# Mutations in a minibinder against a Leptolyngbya TNase-like domain

A methionine opens the target chain and sits in a β-strand at the binding site, near a second strand and an arginine-bearing helix. The target is a TNase-like domain-containing protein from an unclassified Leptolyngbya, possibly a single domain of it, and the binder has 66 residues. All complexes described here are computed models, and all binding outcomes are predictions rather than measurements.

Target sequence: MRLCGIDAPALGQPIGNDAREKLRSLIYAAGNQVILVPSERDQNGQLLAEVFVTAGKGTEEEKLLNYEMVQAGMARHYKEYSDRCPNGGEILAEAEQEAKAKHLGLWTKR

Starting binder: QLSDRPLTVIVRPPDRPPRVFTLGPDSVTDDDGNTVPAPEPDEDGADEIYAVVLDEDDNPVVYEFQ

Predicted structure:
Amino acid sequence: MRLCGIDAPALGQPIGNDAREKLRSLIYAAGNQVILVPSERDQNGQLLAEVFVTAGKGTEEEKLLNYEMVQAGMARHYKEYSDRCPNGGEILAEAEQEAKAKHLGLWTKR
Amino acid sequence: QLSDRPLTVIVRPPDRPPRVFTLGPDSVTDDDGNTVPAPEPDEDGADEIYAVVLDEDDNPVVYEFQ
């Protein structure tokens, strides 16, 4: 299963552990509760999904983890599947530009 | 990894009612009492992040995040 619209480094890549730690940190901060919204499969048969977390009992605004990962520089925007999920497009492109401007994660040496 | 604390997964398929699962250290359970054995760490307690989705028969299937 993959997060829709993003391309995260694999475990063992230079930043792959940091990306996984960031994802775990976001889930833990939300009380270990996630909302999984599956969409389509990619060309390799991998299920694509959007993952949300809440700041409480669901009366607060939900955060899209796909977006949070890109904004933190822990993943790239993957434009090829941007139309496969509701939030795979401009929102992720903007998050990537912000991460680049702040030299976060993947963009640290740029 | 299945967390040291239980992970709650609310699955919202686009064309079906939401389902709720709890991912514990040993198993995945739903609110109907169905269970699926959780994957074990295959070496030094590797910290994999897992999720659950539904197959065509609405059975839970555990996947590792890529």

The binder's first strand pairs with the target backbone from N32 to L36, the loop spanning binder residues 47 to 49 meets the helix at target R20, L23 and R24, and the binder's C-terminal residues lie against target M1, R2 and L3. Each step mutates the parent sequence, the best binder up to that point, and is compared with it.

## Step 1: P6K and R12K

Binder loop residue P6 grazes target N32. R12, in the loop after the first strand, rests on target I35, hydrogen-bonds backbone to backbone with L36 and forms a salt bridge with E62. No effect on affinity is predicted, and the parent stays. K6 still grazes N32, while K12 keeps everything but the salt bridge, which therefore seems to contribute little.

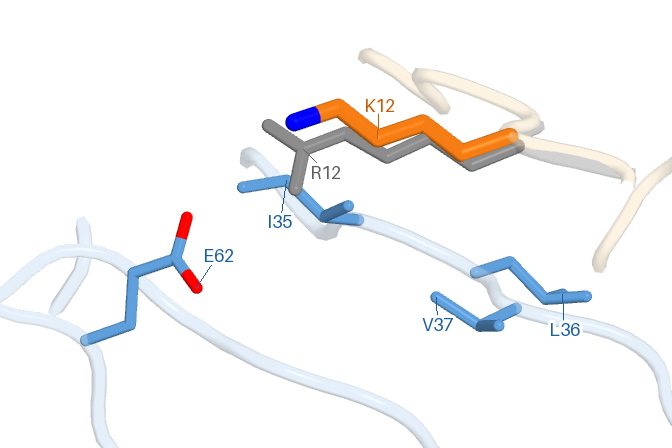
R12K beside target I35, L36, V37 and E62, with the old side chain gray, the new one orange and target residues blue, as in all close-ups. These views use one predicted model apiece and draw its polar contacts as dashes; the description keeps to bonds found in a majority of the models.

## Step 2: E48L and I49D

In the helix-facing loop, binder E48 forms a salt bridge with target R20, and I49 lies against target R20, L23 and R24. For binding, the pair is predicted to be neutral and is not kept. L48 only brushes R20, D49 has no stable partner, and binder D47 and F65 lose contacts with target R24 and V51, respectively. The contacts do not explain why these losses are tolerated.

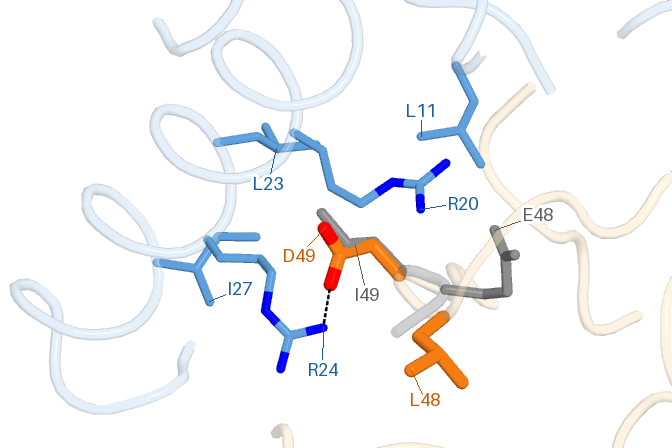
I49D and E48L with target L11, R20, L23, R24 and I27.

## Step 3: I10W and F65Y

Binder I10, in the first strand, pairs with the backbone of target V34 and L36 and touches Q33 and I35. F65, near the C terminus, contacts target M1, L3, L23 and V51. With both mutations, predicted affinity is essentially unchanged, and neither is retained. W10 preserves the pairing and the I35 contact but leaves Q33, and binder V9 loses target L36. Y65 keeps the phenylalanine's partners, so the patch apparently accommodates a hydroxyl.

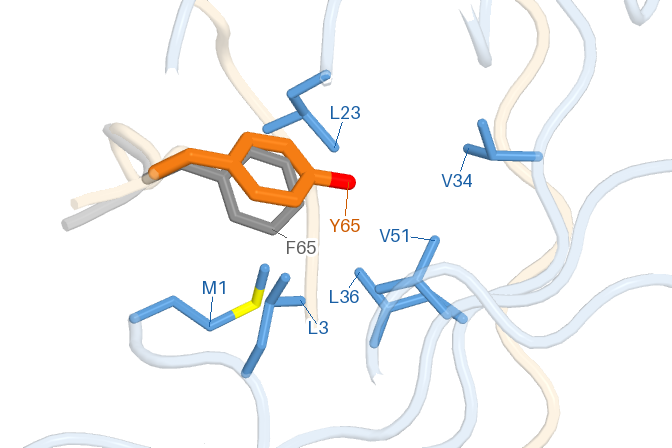
F65Y among target M1, L3, L23, V34, L36 and V51.

## Step 4: R12K and P13G

Binder R12 engages target I35, L36 and E62, and its loop neighbor P13 lightly touches target P38. No effect on affinity is expected, so the parent stands. Lysine again gives up the salt bridge, G13 makes no lasting contact, and binder R5 leaves target Y28. The rigid proline ring appears dispensable here.

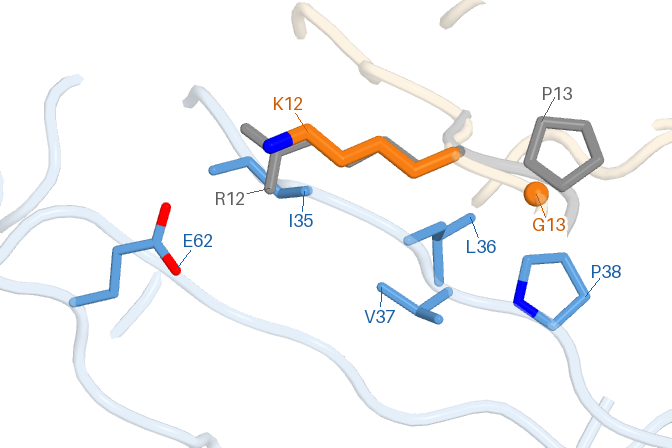
R12K and P13G with target I35, L36, V37, P38 and E62.

## Step 5: R12V and Y63F

These mutations replace binder R12, the partner of target I35, L36 and E62, and Y63, which rests on target M1 from the fifth strand. They are computed to be neutral for binding and are dropped. F63 still covers M1, and V12 retains only the backbone bond to L36. That bond survives with arginine, lysine and valine, suggesting that the side chain at 12 is secondary.

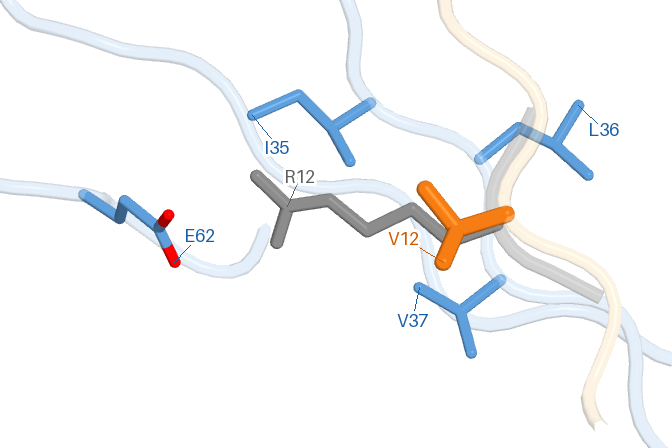
R12V next to target I35, L36, V37 and E62.

## Step 6: T8W and V53F

Binder T8 pairs with the backbone of target N32 and V34 and touches Q33. V53, in the fourth strand, sits against target L36 and L47. Once both mutations are present, predicted affinity is far lower, and they are discarded. The model finds no reliable binding arrangement. Large rings replacing small branched side chains may crowd the interface, but either could be responsible.

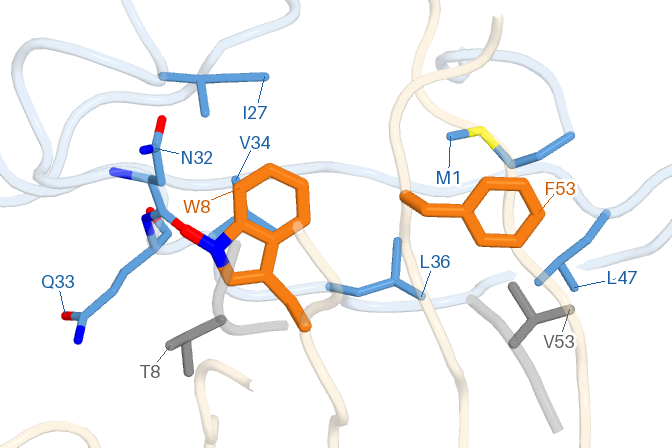
T8W and V53F with target M1, I27, N32, Q33, V34, L36 and L47.

## Step 7: I10F and E48I

Binder I10 lies along the target strand from Q33 to L36, and E48 pairs its charge with target R20. The predicted effect on affinity is detrimental, and the parent is retained. The binder's placement becomes too uncertain to assign contacts. Tryptophan at 10 and leucine at 48 are tolerated in other combinations, so neither bulk nor the loss of charge readily explains this result.

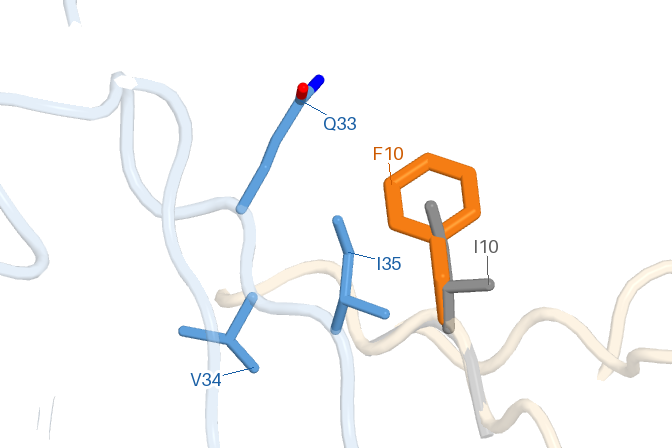
I10F beside target Q33, V34 and I35.

## Step 8: V9M

Binder V9 projects from the first strand onto target V34 and L36. For binding, V9M is expected to be neutral and is not carried forward. Methionine reaches the same residues, while binder L7 gains target V34 and R5 loses target Y28. This nonpolar surface seems to accept a longer, flexible side chain without rewarding it.

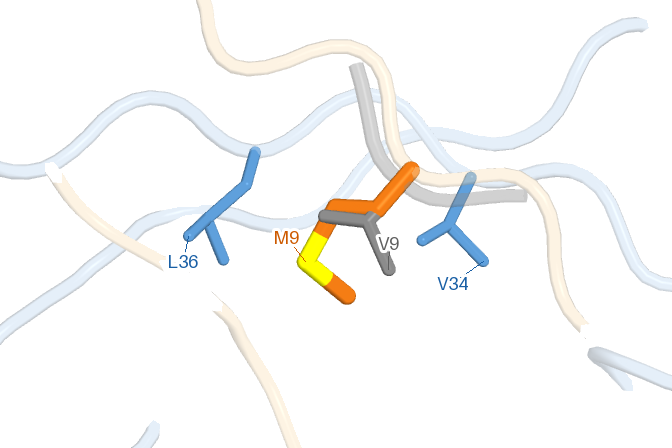
V9M against target V34 and L36.

## Step 9: V11L and I49V

Binder V11 ends the first strand against target P38, and I49 contacts target R20, L23 and R24. With the two substitutions, modeled affinity is about the same, leaving the parent in place. L11 adds target L36, the shorter V49 loses R20, and binder Y63 gains a hydrogen bond to target R41. These changes may cancel, or each may be minor.

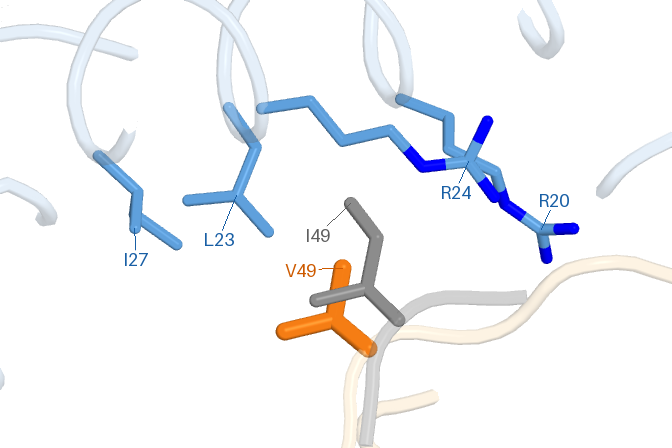
I49V facing target R20, L23, R24 and I27.

## Step 10: T8Q

Binder T8 touches target Q33 between its backbone bonds to N32 and V34. No effect on affinity is predicted, and threonine stays. Q8 preserves these contacts and adds a hydrogen bond to Q33, while binder R5 loses target Y28. The new bond may gain little because both amides can already bond with water.

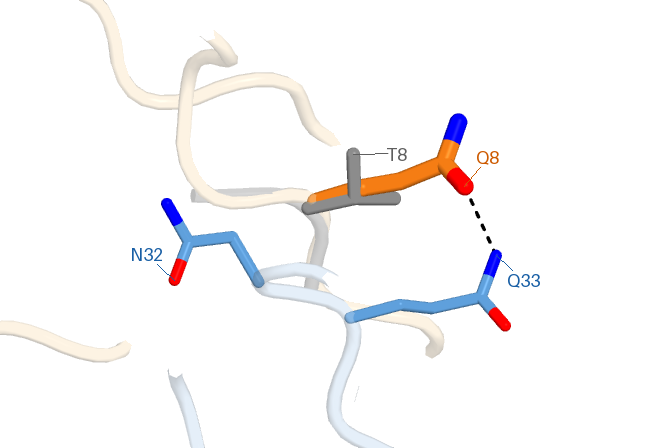
T8Q with target N32 and Q33.

## Step 11: E48R and F65L

Binder E48 forms the salt bridge to target R20, and F65 occupies the nonpolar patch of target M1, L3, L23 and V51. For binding, the pair is predicted to be beneficial, and it enters the parent sequence.

R48 makes a backbone hydrogen bond to target R24, while L65 keeps M1 and L3 and makes one to R20. Binder D47 trades its backbone bond to target R24 for a salt bridge. Binder L7 gains target V34 and Y63 bonds to target R41, although R5 loses target Y28. A better arrangement around the helix arginines is a plausible cause, but this step cannot divide the credit.

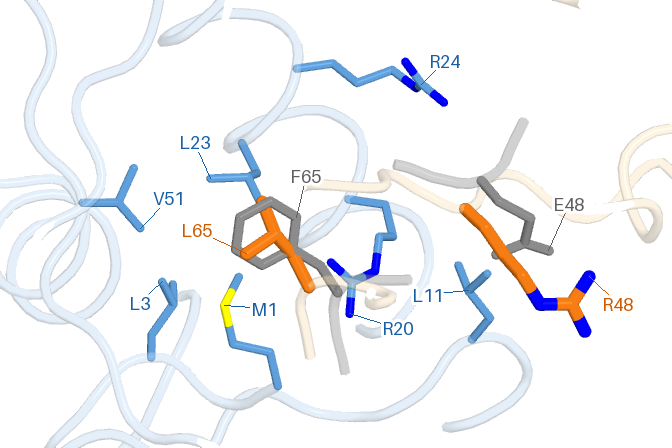
F65L and E48R with target M1, L3, L11, R20, L23, R24 and V51.

## Step 12: L65P

Binder L65 rests on target M1 and L3 and bonds through its backbone to R20. Once proline is in the sequence, predicted affinity is lower, so leucine is kept. P65 has no persistent contact and the binder shifts, separating its L7, V9 and D47 from target V34, L36 and R24, respectively. Proline constrains the backbone and probably cannot reach the patch as leucine, phenylalanine and tyrosine do.

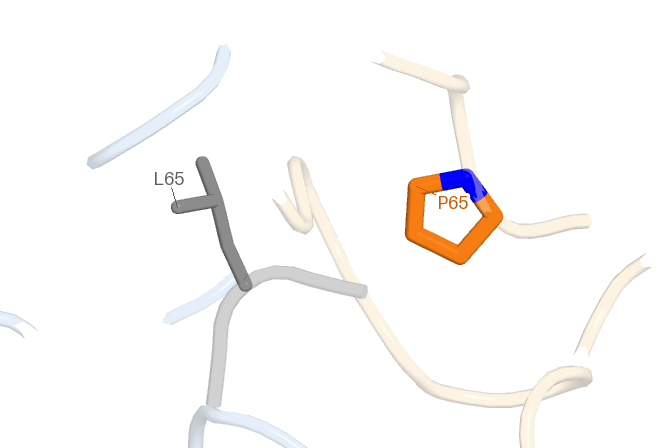
L65P, with the old binder superimposed on the new pose and no target residue near enough to draw.

## Step 13: I10T

Binder I10 touches target Q33 and I35 and pairs with V34 and L36. The computed effect on affinity is beneficial, and T10 joins the parent sequence. It keeps the pairing and the I35 contact, loses Q33 and adds nothing, so contacts do not explain the gain. Threonine retains the β-branching that suits a strand, and its small, polar side chain may fit a partly exposed position better.

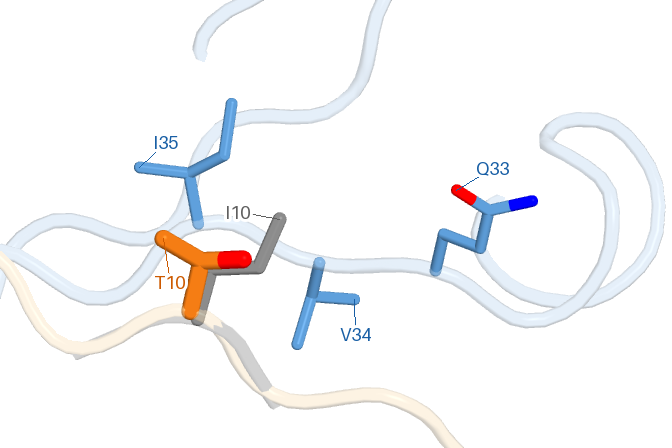
I10T beside target Q33, V34 and I35.

## Step 14: R5A and E64D

In the current parent, binder loop residue R5 lies on target Y28 and makes a backbone hydrogen bond to N32. E64, in the fifth strand, pairs with the backbone of target M1. For binding, these mutations are predicted to be detrimental and are set aside. D64 keeps its pairing and binder D47 settles against target R24, but A5 merely grazes N32, and binder P6 loses its own backbone bond there. Loosening near N32 may be responsible, although the shorter acid at 64 could also contribute.

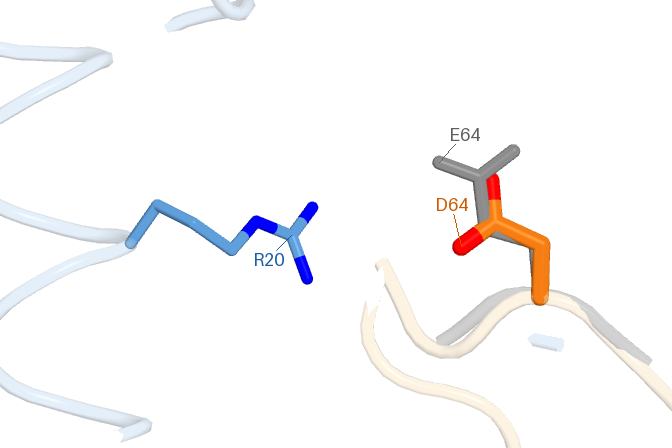
E64D with target R20.

## Step 15: R48E

Binder R48 bonds through its backbone to target R24, and this mutation restores the starting residue. With glutamate back, expected affinity is lower, and R48 stays. E48 only skims target R20, without recovering the original salt bridge, and binder D47 loses its contact with R20. Arginine is thus favored in this parent despite the nearby positive charges, perhaps because it helps position the loop.

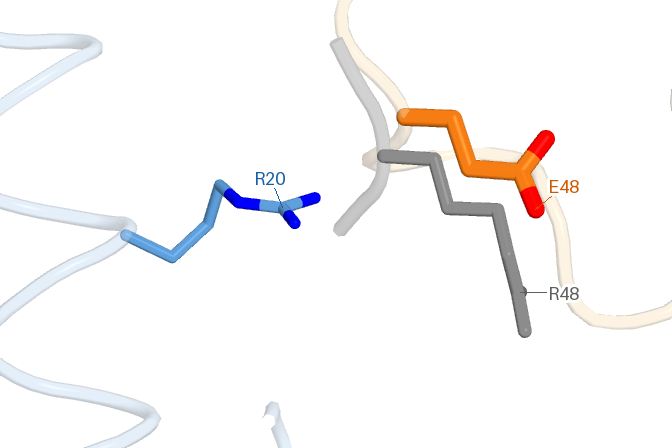
R48E near target R20.

## Step 16: A51V and V53A

In the binder's fourth strand, A51 scarcely reaches target M1 and L36, whereas V53 contacts target M1, L36 and L47. The predicted effect on affinity is beneficial, and both mutations pass into the parent sequence. Binder V51 now presses against M1 and L36, A53 only brushes L36 and L47, and binder Y63 gains L47. Binder R5 loses its backbone bond to target N32. Moving bulk from 53 to 51 likely improves the nonpolar fit, though neither mutation is tested alone.

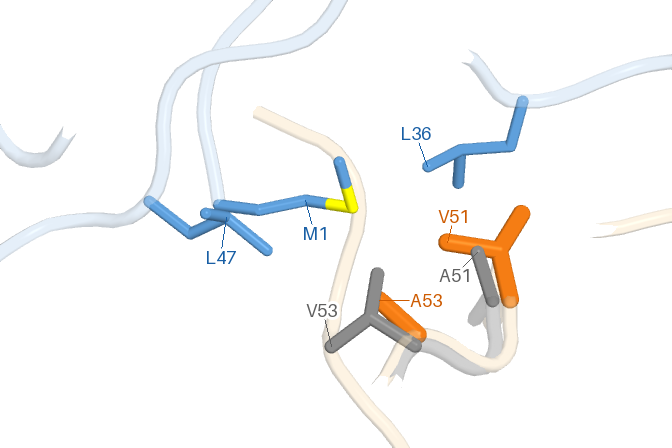
V53A and A51V with target M1, L36 and L47.

## Step 17: P6T and R48F

Binder P6 and R48 make backbone hydrogen bonds to target N32 and R24, respectively. For binding, the pair is modeled as detrimental and is not adopted. T6 retains only a glancing contact with N32. F48 keeps the R24 bond, while binder D47 gains a backbone bond to R24 but comes away from target R20. The same R20 contact disappears with R48E, hinting that R48 supports it, but P6T may share the cost.

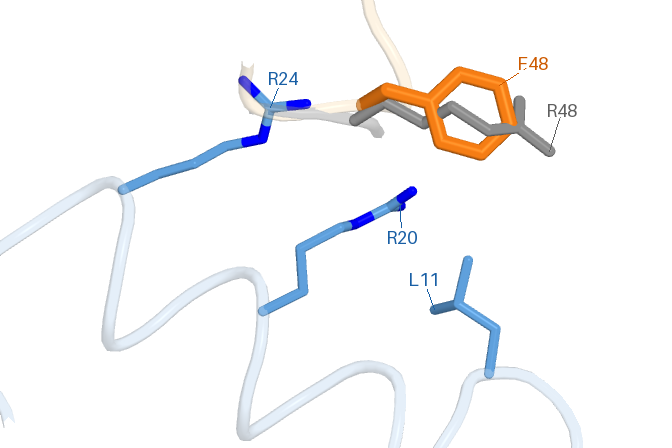
R48F with target L11, R20 and R24.

## Step 18: D15N and V20T

Neither binder D15, in a loop, nor V20, in the second strand, has a stable target contact. With both replaced, predicted affinity is unchanged, and the parent is kept. N15 and T20 likewise make no lasting contact, which probably accounts for the result, although binder T10 loses target I35.

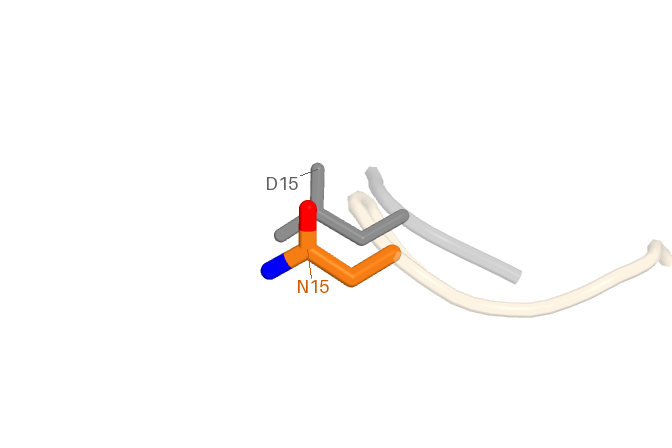
D15N, with no target residue close enough to draw.

## The resulting binder

The best design is the step 16 sequence, carrying I10T, E48R, A51V, V53A and F65L. It is predicted to bind far better than the starting design, and its interface is modeled with confidence.

Final binder: QLSDRPLTVTVRPPDRPPRVFTLGPDSVTDDDGNTVPAPEPDEDGADRIYVVALDEDDNPVVYELQ

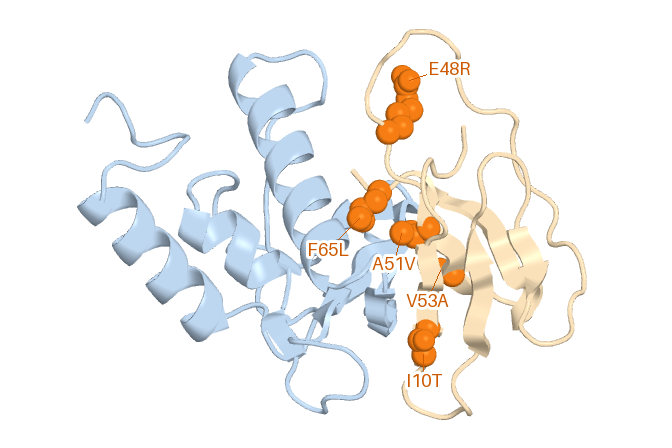
The final complex, with the target pale blue, the binder pale orange and side chains that differ from the start as orange spheres.

## What the predictions favor

The predictions favor a binder strand paired with target N32, V34 and L36 through the backbone of binder positions 8, 10 and 12. Threonine is preferred to isoleucine at 10, whereas the side chain at 12 can vary, and an extra hydrogen bond from 8 brings no predicted gain. At the start of this strand, R5 and P6 lie by target Y28 and N32 and are best retained, although each is implicated only in a double mutation.

Around target M1, L3, L36 and L47, the models favor moderate nonpolar side chains: valine at binder 51 combined with alanine at 53, and leucine at 65. Binder Y63 adds a ring against M1 and L47 and a hydrogen bond to R41, while the backbone at binder 64 and 66 pairs with M1. At the target helix, the favored loop has aspartate at binder 47 to meet R20 and R24, with arginine at 48. Binder I49 lies along that helix but tolerates substitution in the starting design.

The changes the predictions disfavor are proline at binder 65, a return to glutamate at 48, the combination of I10F and E48I and, most strongly, large aromatic side chains at 8 and 53 together.